The binder covered a surface of the copper chaperone PCu(A)C from Rhodospirillales made of short strands and neighbouring loops, where hydrophobic side chains lay beside histidine, tryptophan and arginine. All structures and outcomes described here were computed, and none was measured.

Target sequence: MLRRAFLALALLTAAGPALAHSYKGGDVMVGHPWAEPADGPQATAFVALLNGGKQADKLLRASTPRAAKVEIRDLVGGKPAVVPSLEVKPNAPVAMRPGARDLLLTGLTQPLKLGDKFPLVLEFEKGGKVEVEVFVETAPGH

Starting design, a 66-residue minibinder with three helices: QEEEEEESEEELISFAEELMEEFRKEGKISEELVEAFRELLREADSPSDARQIALSVIDLLIALAQ

Structure prediction before any mutation:
């Protein structure tokens, strides 16, 4: 069972352009950092979060050399709005997706082109800073 | 050049479900966490959303294994 899952995972990473990437900041796991292509001056990026610990944490800030500013957005009244932080409760996974919770990049230093990669630092209140690699991608077009 | 043969959302969801079931049977994740992941997958608005959410679930499960 585990050997088959491991082999399938290895095949997935070797065959796909959207490689799976996971990271840890303290007890918070970060998965699949990606962003939509954008000519600018704004773009959106997305991460998945899972707090595997016993204490709640918060995503306080994010930053990248690719943009002047990164803001955390959550749904307020059904629309994305900037929030000061995002709580990451134990065993309550957080997902981000277009049109919902996301990271808003403003003041892009250059366009985000399909296939680009850029660093993003996430700062958690308890977990500290985690540097992840963001892949610029879209799903197949429908 | 472009890889049009990326895993479909259906294939990725199936893999994520298999991995979740293995982790649940091994006691590494709770039934409640499995259901929370499934709820995320059900929130997808499009095949594109479903792919990205499934990849997110897979990545988080990989992180749990480390």
């Amino acid at each position: 069972m585990l050997r088959r899952a491991f082999l399938a995972l290895a095949l997935l990473t070797a065959a796909g352009p959207a490689l799976a990437h996971s990271y840890k900041g303290g007890d918070v796991m970060v998965g699949h950092p990606w962003a939509e292509p954008a000519d600018g001056p704004q773009a959106t990026a997305f991460v998945a979060l899972l707090n595997g610990g016993k204490q709640a944490d918060k995503l306080l800030r994010a930053s990248t050399p690719r943009a002047a500013k990164v803001e955390i957005r959550d749904l307020v009244g059904g629309k994305p709005a900037v929030v000061p932080s995002l709580e990451v409760k134990p065993n309550a996974p957080v997902a981000m997706r277009p049109g919902a919770r996301d990271l808003l990049l403003t003041g892009l230093t250059q366009p985000l082109k399909l296939g680009d990669k850029f660093p993003l630092v996430l700062e958690f209140e308890k977990g500290g800073k985690v540097e992840v690699e963001v892949f610029v991608e879209t799903a197949p077009g429908h | 050049q472009e890889e049009e043969e990326e895993e479909s959302e259906e294939e990725l969801i199936s893999f994520a479900e298999e991995l979740m079931e293995e982790f649940r049977k091994e006691g590494k994740i709770s039934e409640e966490l499995v259901e929370a992941f499934r709820e995320l997958l059900r929130e997808a608005d499009s095949p594109s959303d479903a792919r990205q959410i499934a990849l997110s679930v897979i990545d988080l499960l990989i992180a749990l294994a480390q």

Helix 2 of the binder lay against the target loop around P93, while helix 3 ran past target R97, W34 and H32 to M29 and L50. Substitutions always refer to the binder, and each mutant was made from, and compared with, the best design so far.

## E43K and S56K

Together, E43K and S56K were predicted to bind far worse, and the mutant could not be placed reliably. Binder E43 had grazed target R97, and S56 had grazed target H32 and A48. Lysine may have been repelled at the first site or crowded at the second.

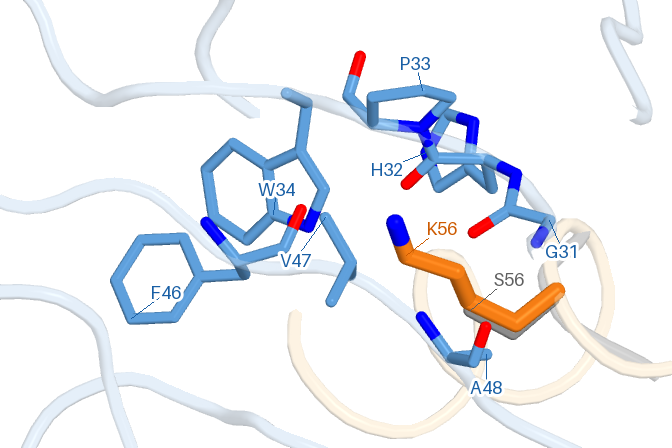
S56K, laid onto the earlier pose, near target H32 and A48, with the old side chain gray, the new one orange and target residues blue. The close-ups each come from a single predicted structure, whose polar contacts are dashed; the text counts only contacts that most of the models share.

## A63M

A63M was predicted to be tolerated, with no clear gain. On helix 3, methionine kept alanine's contact with target M29 and also reached V30. The binder shifted, gaining packing on target R97 but losing contact with A139 and the hydrogen bond from its own Q52 to target H32. These changes may have cancelled out.

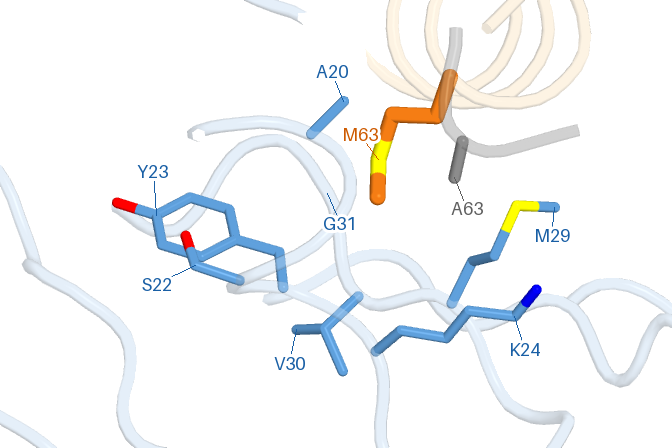
A63M beside target M29 and V30.

## D49E

Computed binding went down with D49E. Both acids formed a salt bridge from helix 3 to target R97, so the contacts did not explain the loss. The longer, more flexible glutamate may have paid more to hold the same pairing.

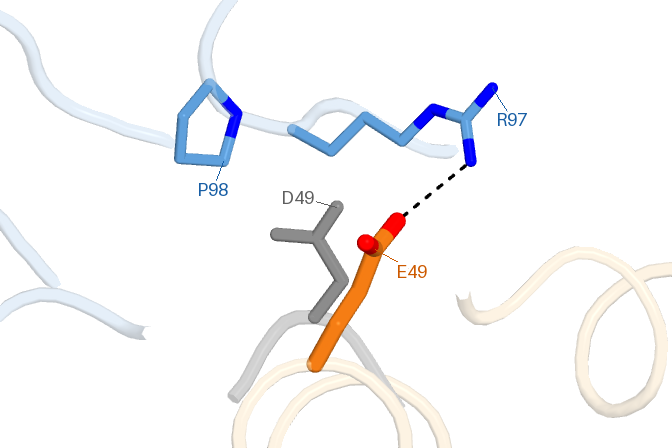
D49E beside target R97 and P98.

## E6M and S56N

The modelled interface deteriorated sharply with E6M and S56N, leaving no dependable pose. Binder E6, on helix 1, had made no lasting target contact. Suspicion therefore fell on the enlargement of residue 56 near target H32 and A48, although it was not tested alone.

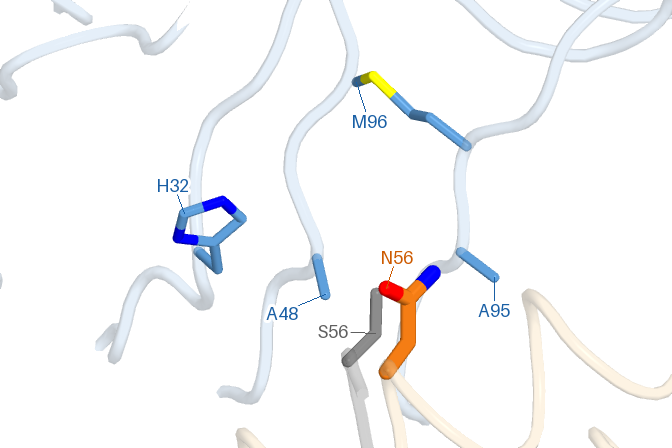
S56N near target H32 and A48.

## L40E and L64F

L40E with L64F was predicted to destabilize the complex severely, and no convincing arrangement emerged. Binder L40 had rested on target P93 and A95, and L64 on target M29 and L50. A charge in the first nonpolar contact or a rigid ring in the second could have been responsible.

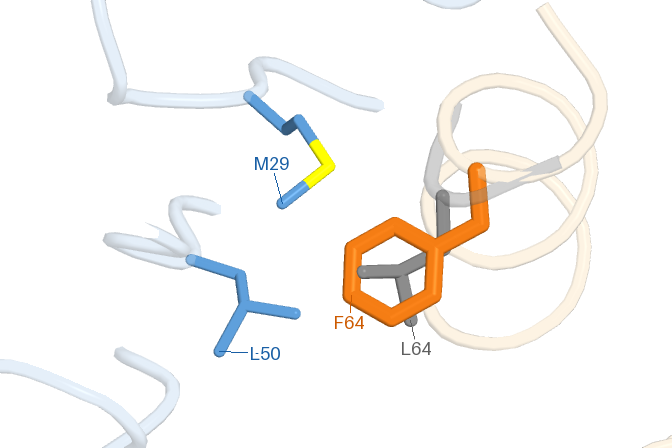
L64F, laid onto the earlier pose, beside target M29 and L50.

## L60I

L60I alone was predicted to be highly damaging, and the binder's position became uncertain. From helix 3, leucine had nestled against target M29, A48, L49 and L50. Isoleucine is equally hydrophobic but branches closer to the backbone, which suggested that this patch required a particular shape.

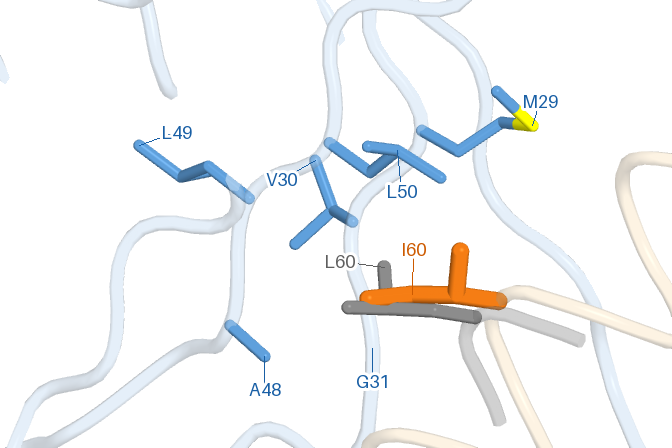
L60I against target M29, A48, L49 and L50.

## L55V and D59Q

Computed binding fell steeply for L55V with D59Q, and no trustworthy pose remained. Both binder residues had leaned on target H32, and D59 had also touched G31 and hydrogen-bonded to the H32 backbone. Valine shortens the reach and favors helices less, while glutamine adds length and removes a charge. Their effects could not be separated.

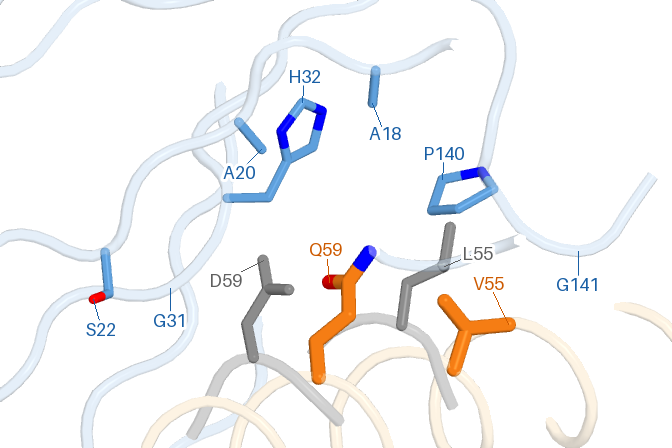
L55V and D59Q near target G31 and H32.

## S56G

The S56G mutant was predicted to bind better and became the best design so far. Like serine, glycine only brushed target H32 and A48, but the pose shifted and binder D49 now packed against target R97. Removing the side chain probably let helix 3 settle more closely, consistent with the poor showing of the mutants carrying lysine or asparagine here.

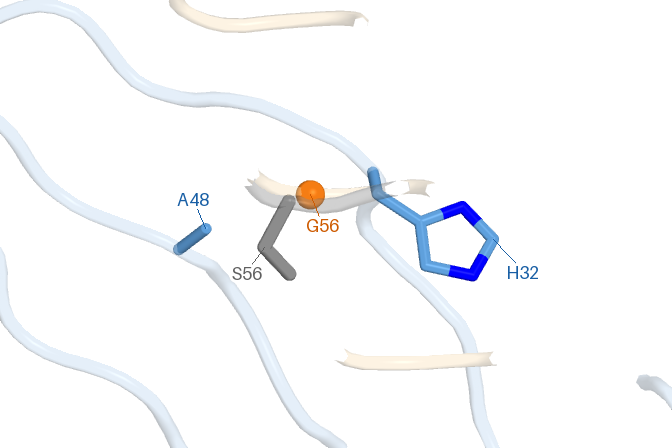
S56G facing target H32 and A48.

## A36W and D59Y

Combining A36W and D59Y was predicted to destabilize the complex greatly, with no credible placement of the binder. Its A36 had sat against target P93, and D59 against target G31 and H32. Either aromatic ring might have been too large, and tyrosine also removed the carboxylate at the target backbone.

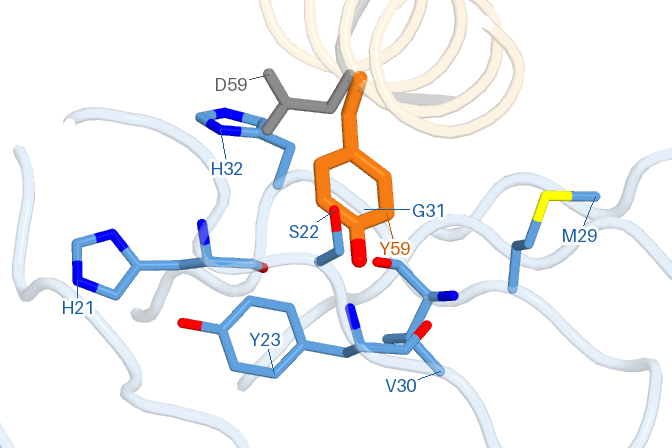
D59Y, laid onto the earlier pose, near target G31 and H32.

## D59N

With D59N, the modelled interface deteriorated. The binder moved, and asparagine still touched target G31 but lost H32, forming a backbone hydrogen bond with target S22 instead. Since the two side chains are similar in size, aspartate's charge and hydrogen-bond acceptors probably mattered, as may also have been true in the glutamine and tyrosine mutants.

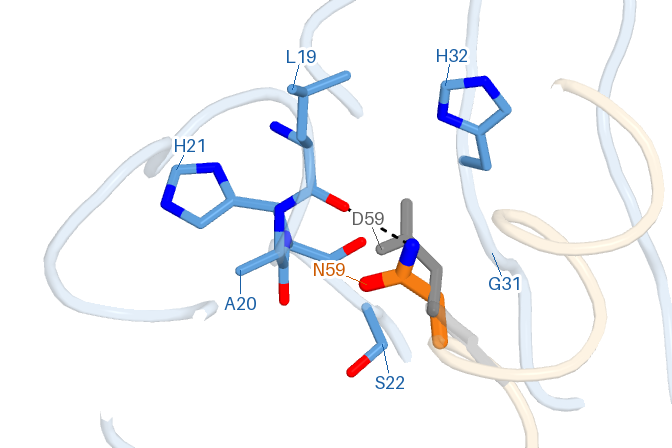
D59N among target S22, G31 and H32.

## E18D

E18D left computed binding essentially unchanged. Neither acid held a steady target contact from this helix 1 position, so shortening the side chain apparently disturbed little.

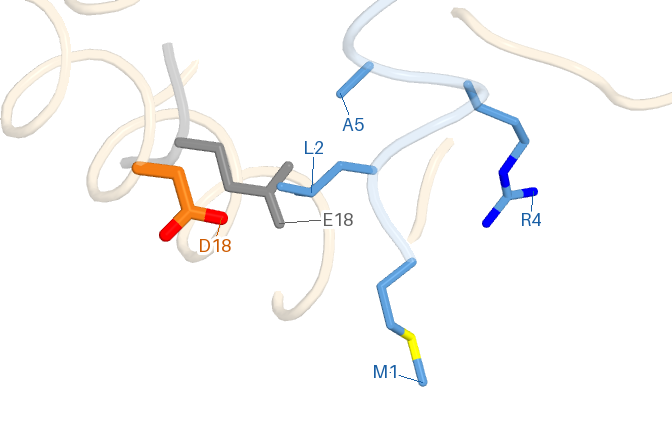
E18D near target R4 and A5.

## I62T

I62T was predicted to be neutral, and isoleucine was retained. It had only skimmed target L12, and threonine made no persistent contact. Although the pose shifted, this edge of helix 3 appeared to contribute little.

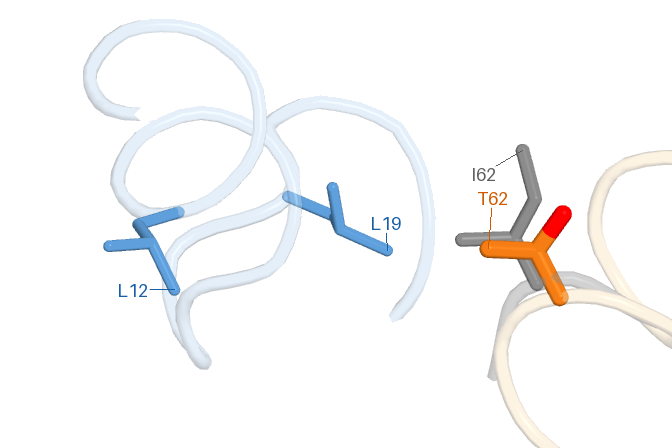
I62T near target L12 and L19.

## D49F and I62Y

The mutant carrying D49F and I62Y was predicted to bind much worse. In an altered pose, phenylalanine lay on target P98 and tyrosine on target L11, but the salt bridge from residue 49 to target R97 was gone. That loss was a plausible cause, though the tyrosine could have contributed.

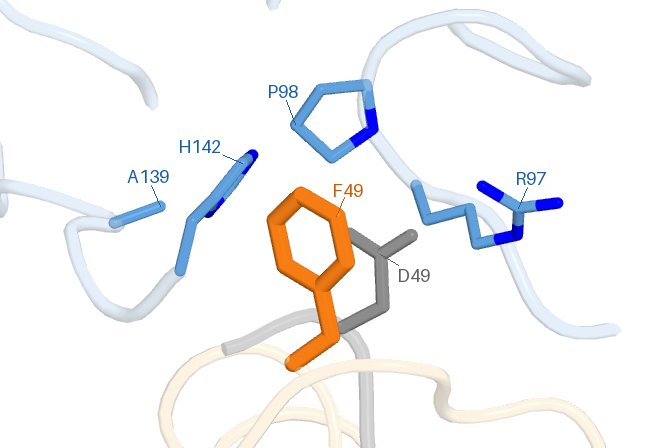
D49F near target R97 and P98.

## E18T and L60M

Computed binding dropped heavily with E18T and L60M, and the complex could not be modelled with confidence. Binder E18 had lacked a steady partner, whereas L60 had fitted against target M29, V30 and A48 to L50. Given the isoleucine result, unbranched methionine was the likelier cause, but it was not isolated.

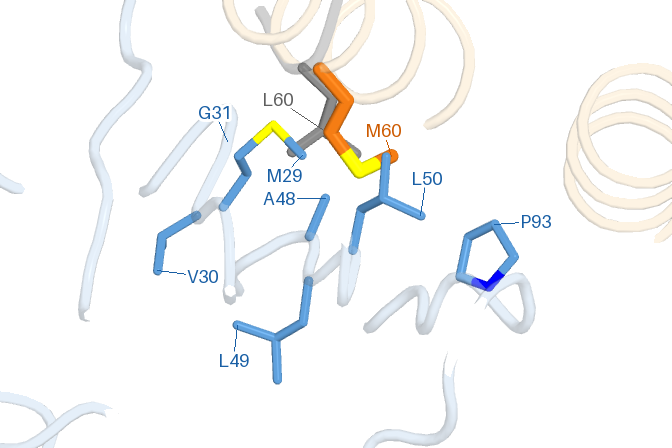
L60M against target M29, V30, A48, L49 and L50.

## L40N and D45E

L40N with D45E was predicted to be very damaging, and no reliable pose was found. Binder L40 had covered target P93 and A95, while D45, in the loop after helix 2, had formed a salt bridge with target R97. Like glutamate earlier, asparagine made a nonpolar contact polar, but the longer acid at 45 may also have hurt.

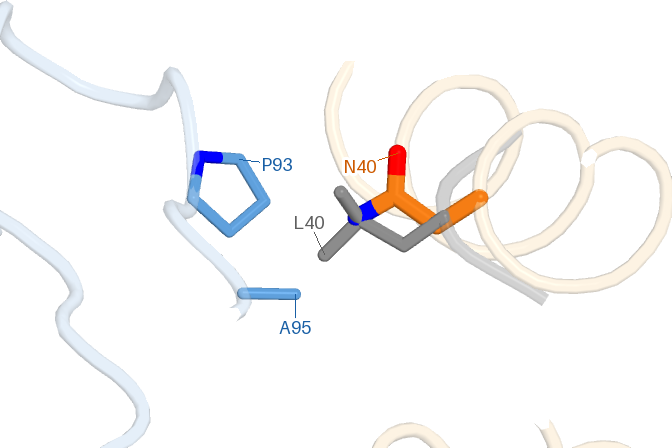
L40N, laid onto the earlier pose, beside target P93 and A95.

## L33E

The L33E mutant was predicted to bind far worse. Leucine, on helix 2, had bridged target L50 and P93, whereas glutamate touched only target N91. The binder shifted and its S48 left target A139. A carboxylate was presumably too costly to bury against this hydrophobic surface.

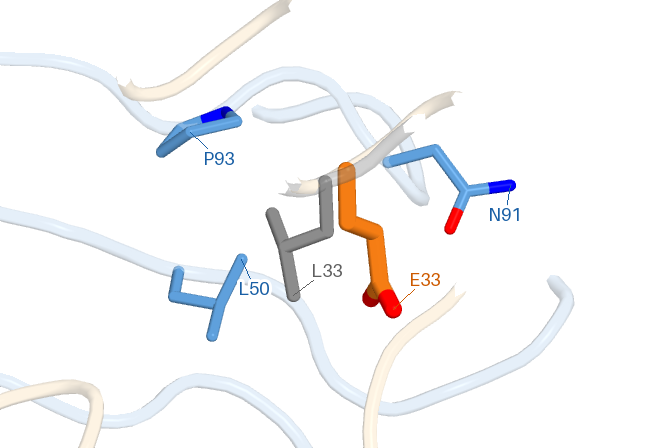
L33E near target L50, N91 and P93.

## R51Y and Q52H

The modelled interface improved with R51Y and Q52H, and both were carried forward. On helix 3, arginine had scarcely reached target E137, whereas tyrosine packed on target A139 and P140. Histidine kept glutamine's packing on target W34 and hydrogen bond to E137 and added contact with A139, but gave up the hydrogen bonds to H32 and W34. As the pose shifted, binder S48 lost target A139. Ring packing may have outweighed these losses, though neither substitution could be credited alone.

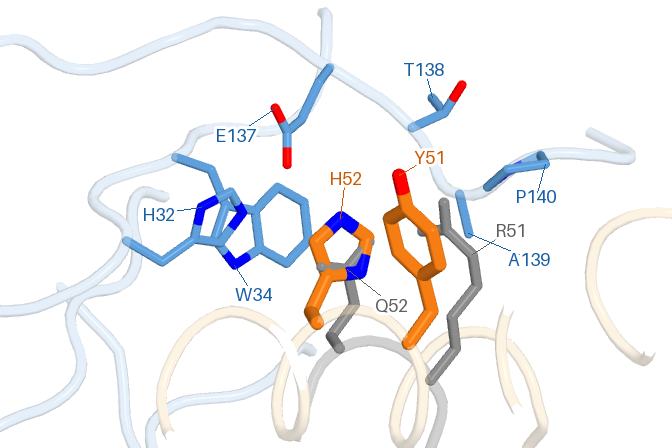
R51Y and Q52H near target W34, E137, A139 and P140.

## E5G and F37Y

E5G and F37Y together lowered computed binding greatly. Glycine lost the contact of binder E5 with target P140, while tyrosine stayed on target P93. In the shifted pose, binder H52 lost its hydrogen bond to target E137, and L60 drew away from target A48 and L49. Either a loosened helix 1 or the added hydroxyl might have displaced the binder.

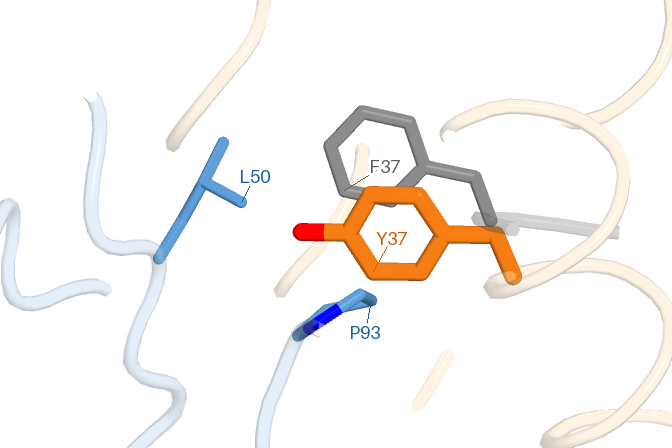
F37Y beside target L50 and P93.

## What the predictions favored

The best design overall carried S56G, R51Y and Q52H. It was predicted to bind far better than the starting design, with a confidently modelled interface.

Final design: QEEEEEESEEELISFAEELMEEFRKEGKISEELVEAFRELLREADSPSDAYHIALGVIDLLIALAQ

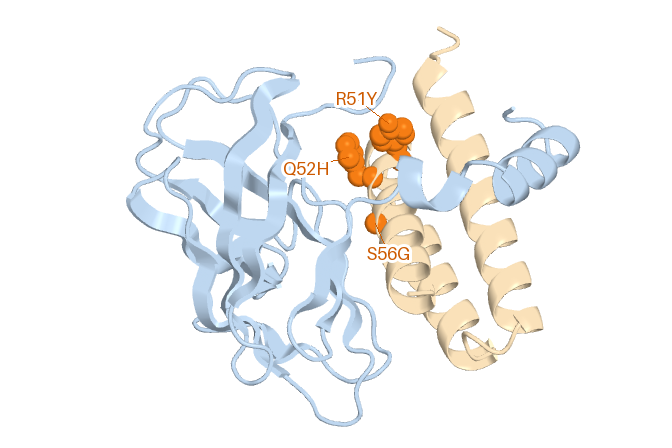
The final complex, with the target pale blue, the binder pale orange and side chains that differ from the start as orange spheres.

The predictions favored a closely fitted hydrophobic centre, with binder L60 on target M29 and A48 to L50, and L33 across target L50 and P93. Binder A36, F37 and L40 at target P93, L55 at H32 and L64 at M29 completed this surface, although they were altered only in pairs.

Around that centre, the models preferred aspartate at binder position 49 for target R97, accompanied by D45, and aspartate at 59 for the target H32 backbone. They favored glycine at 56, and Y51 with H52 against target W34 and the E137 to P140 loop. Binder positions 18, 62 and 63 each tolerated a substitution, although E18 paired with target R4 in the final model.

The predictions argued against charge on the hydrophobic patch, reshaping L60, lengthening D49, neutralizing D59 and, less certainly, adding bulk at 56. Even conservative substitutions were predicted to weaken binding where the fit was close.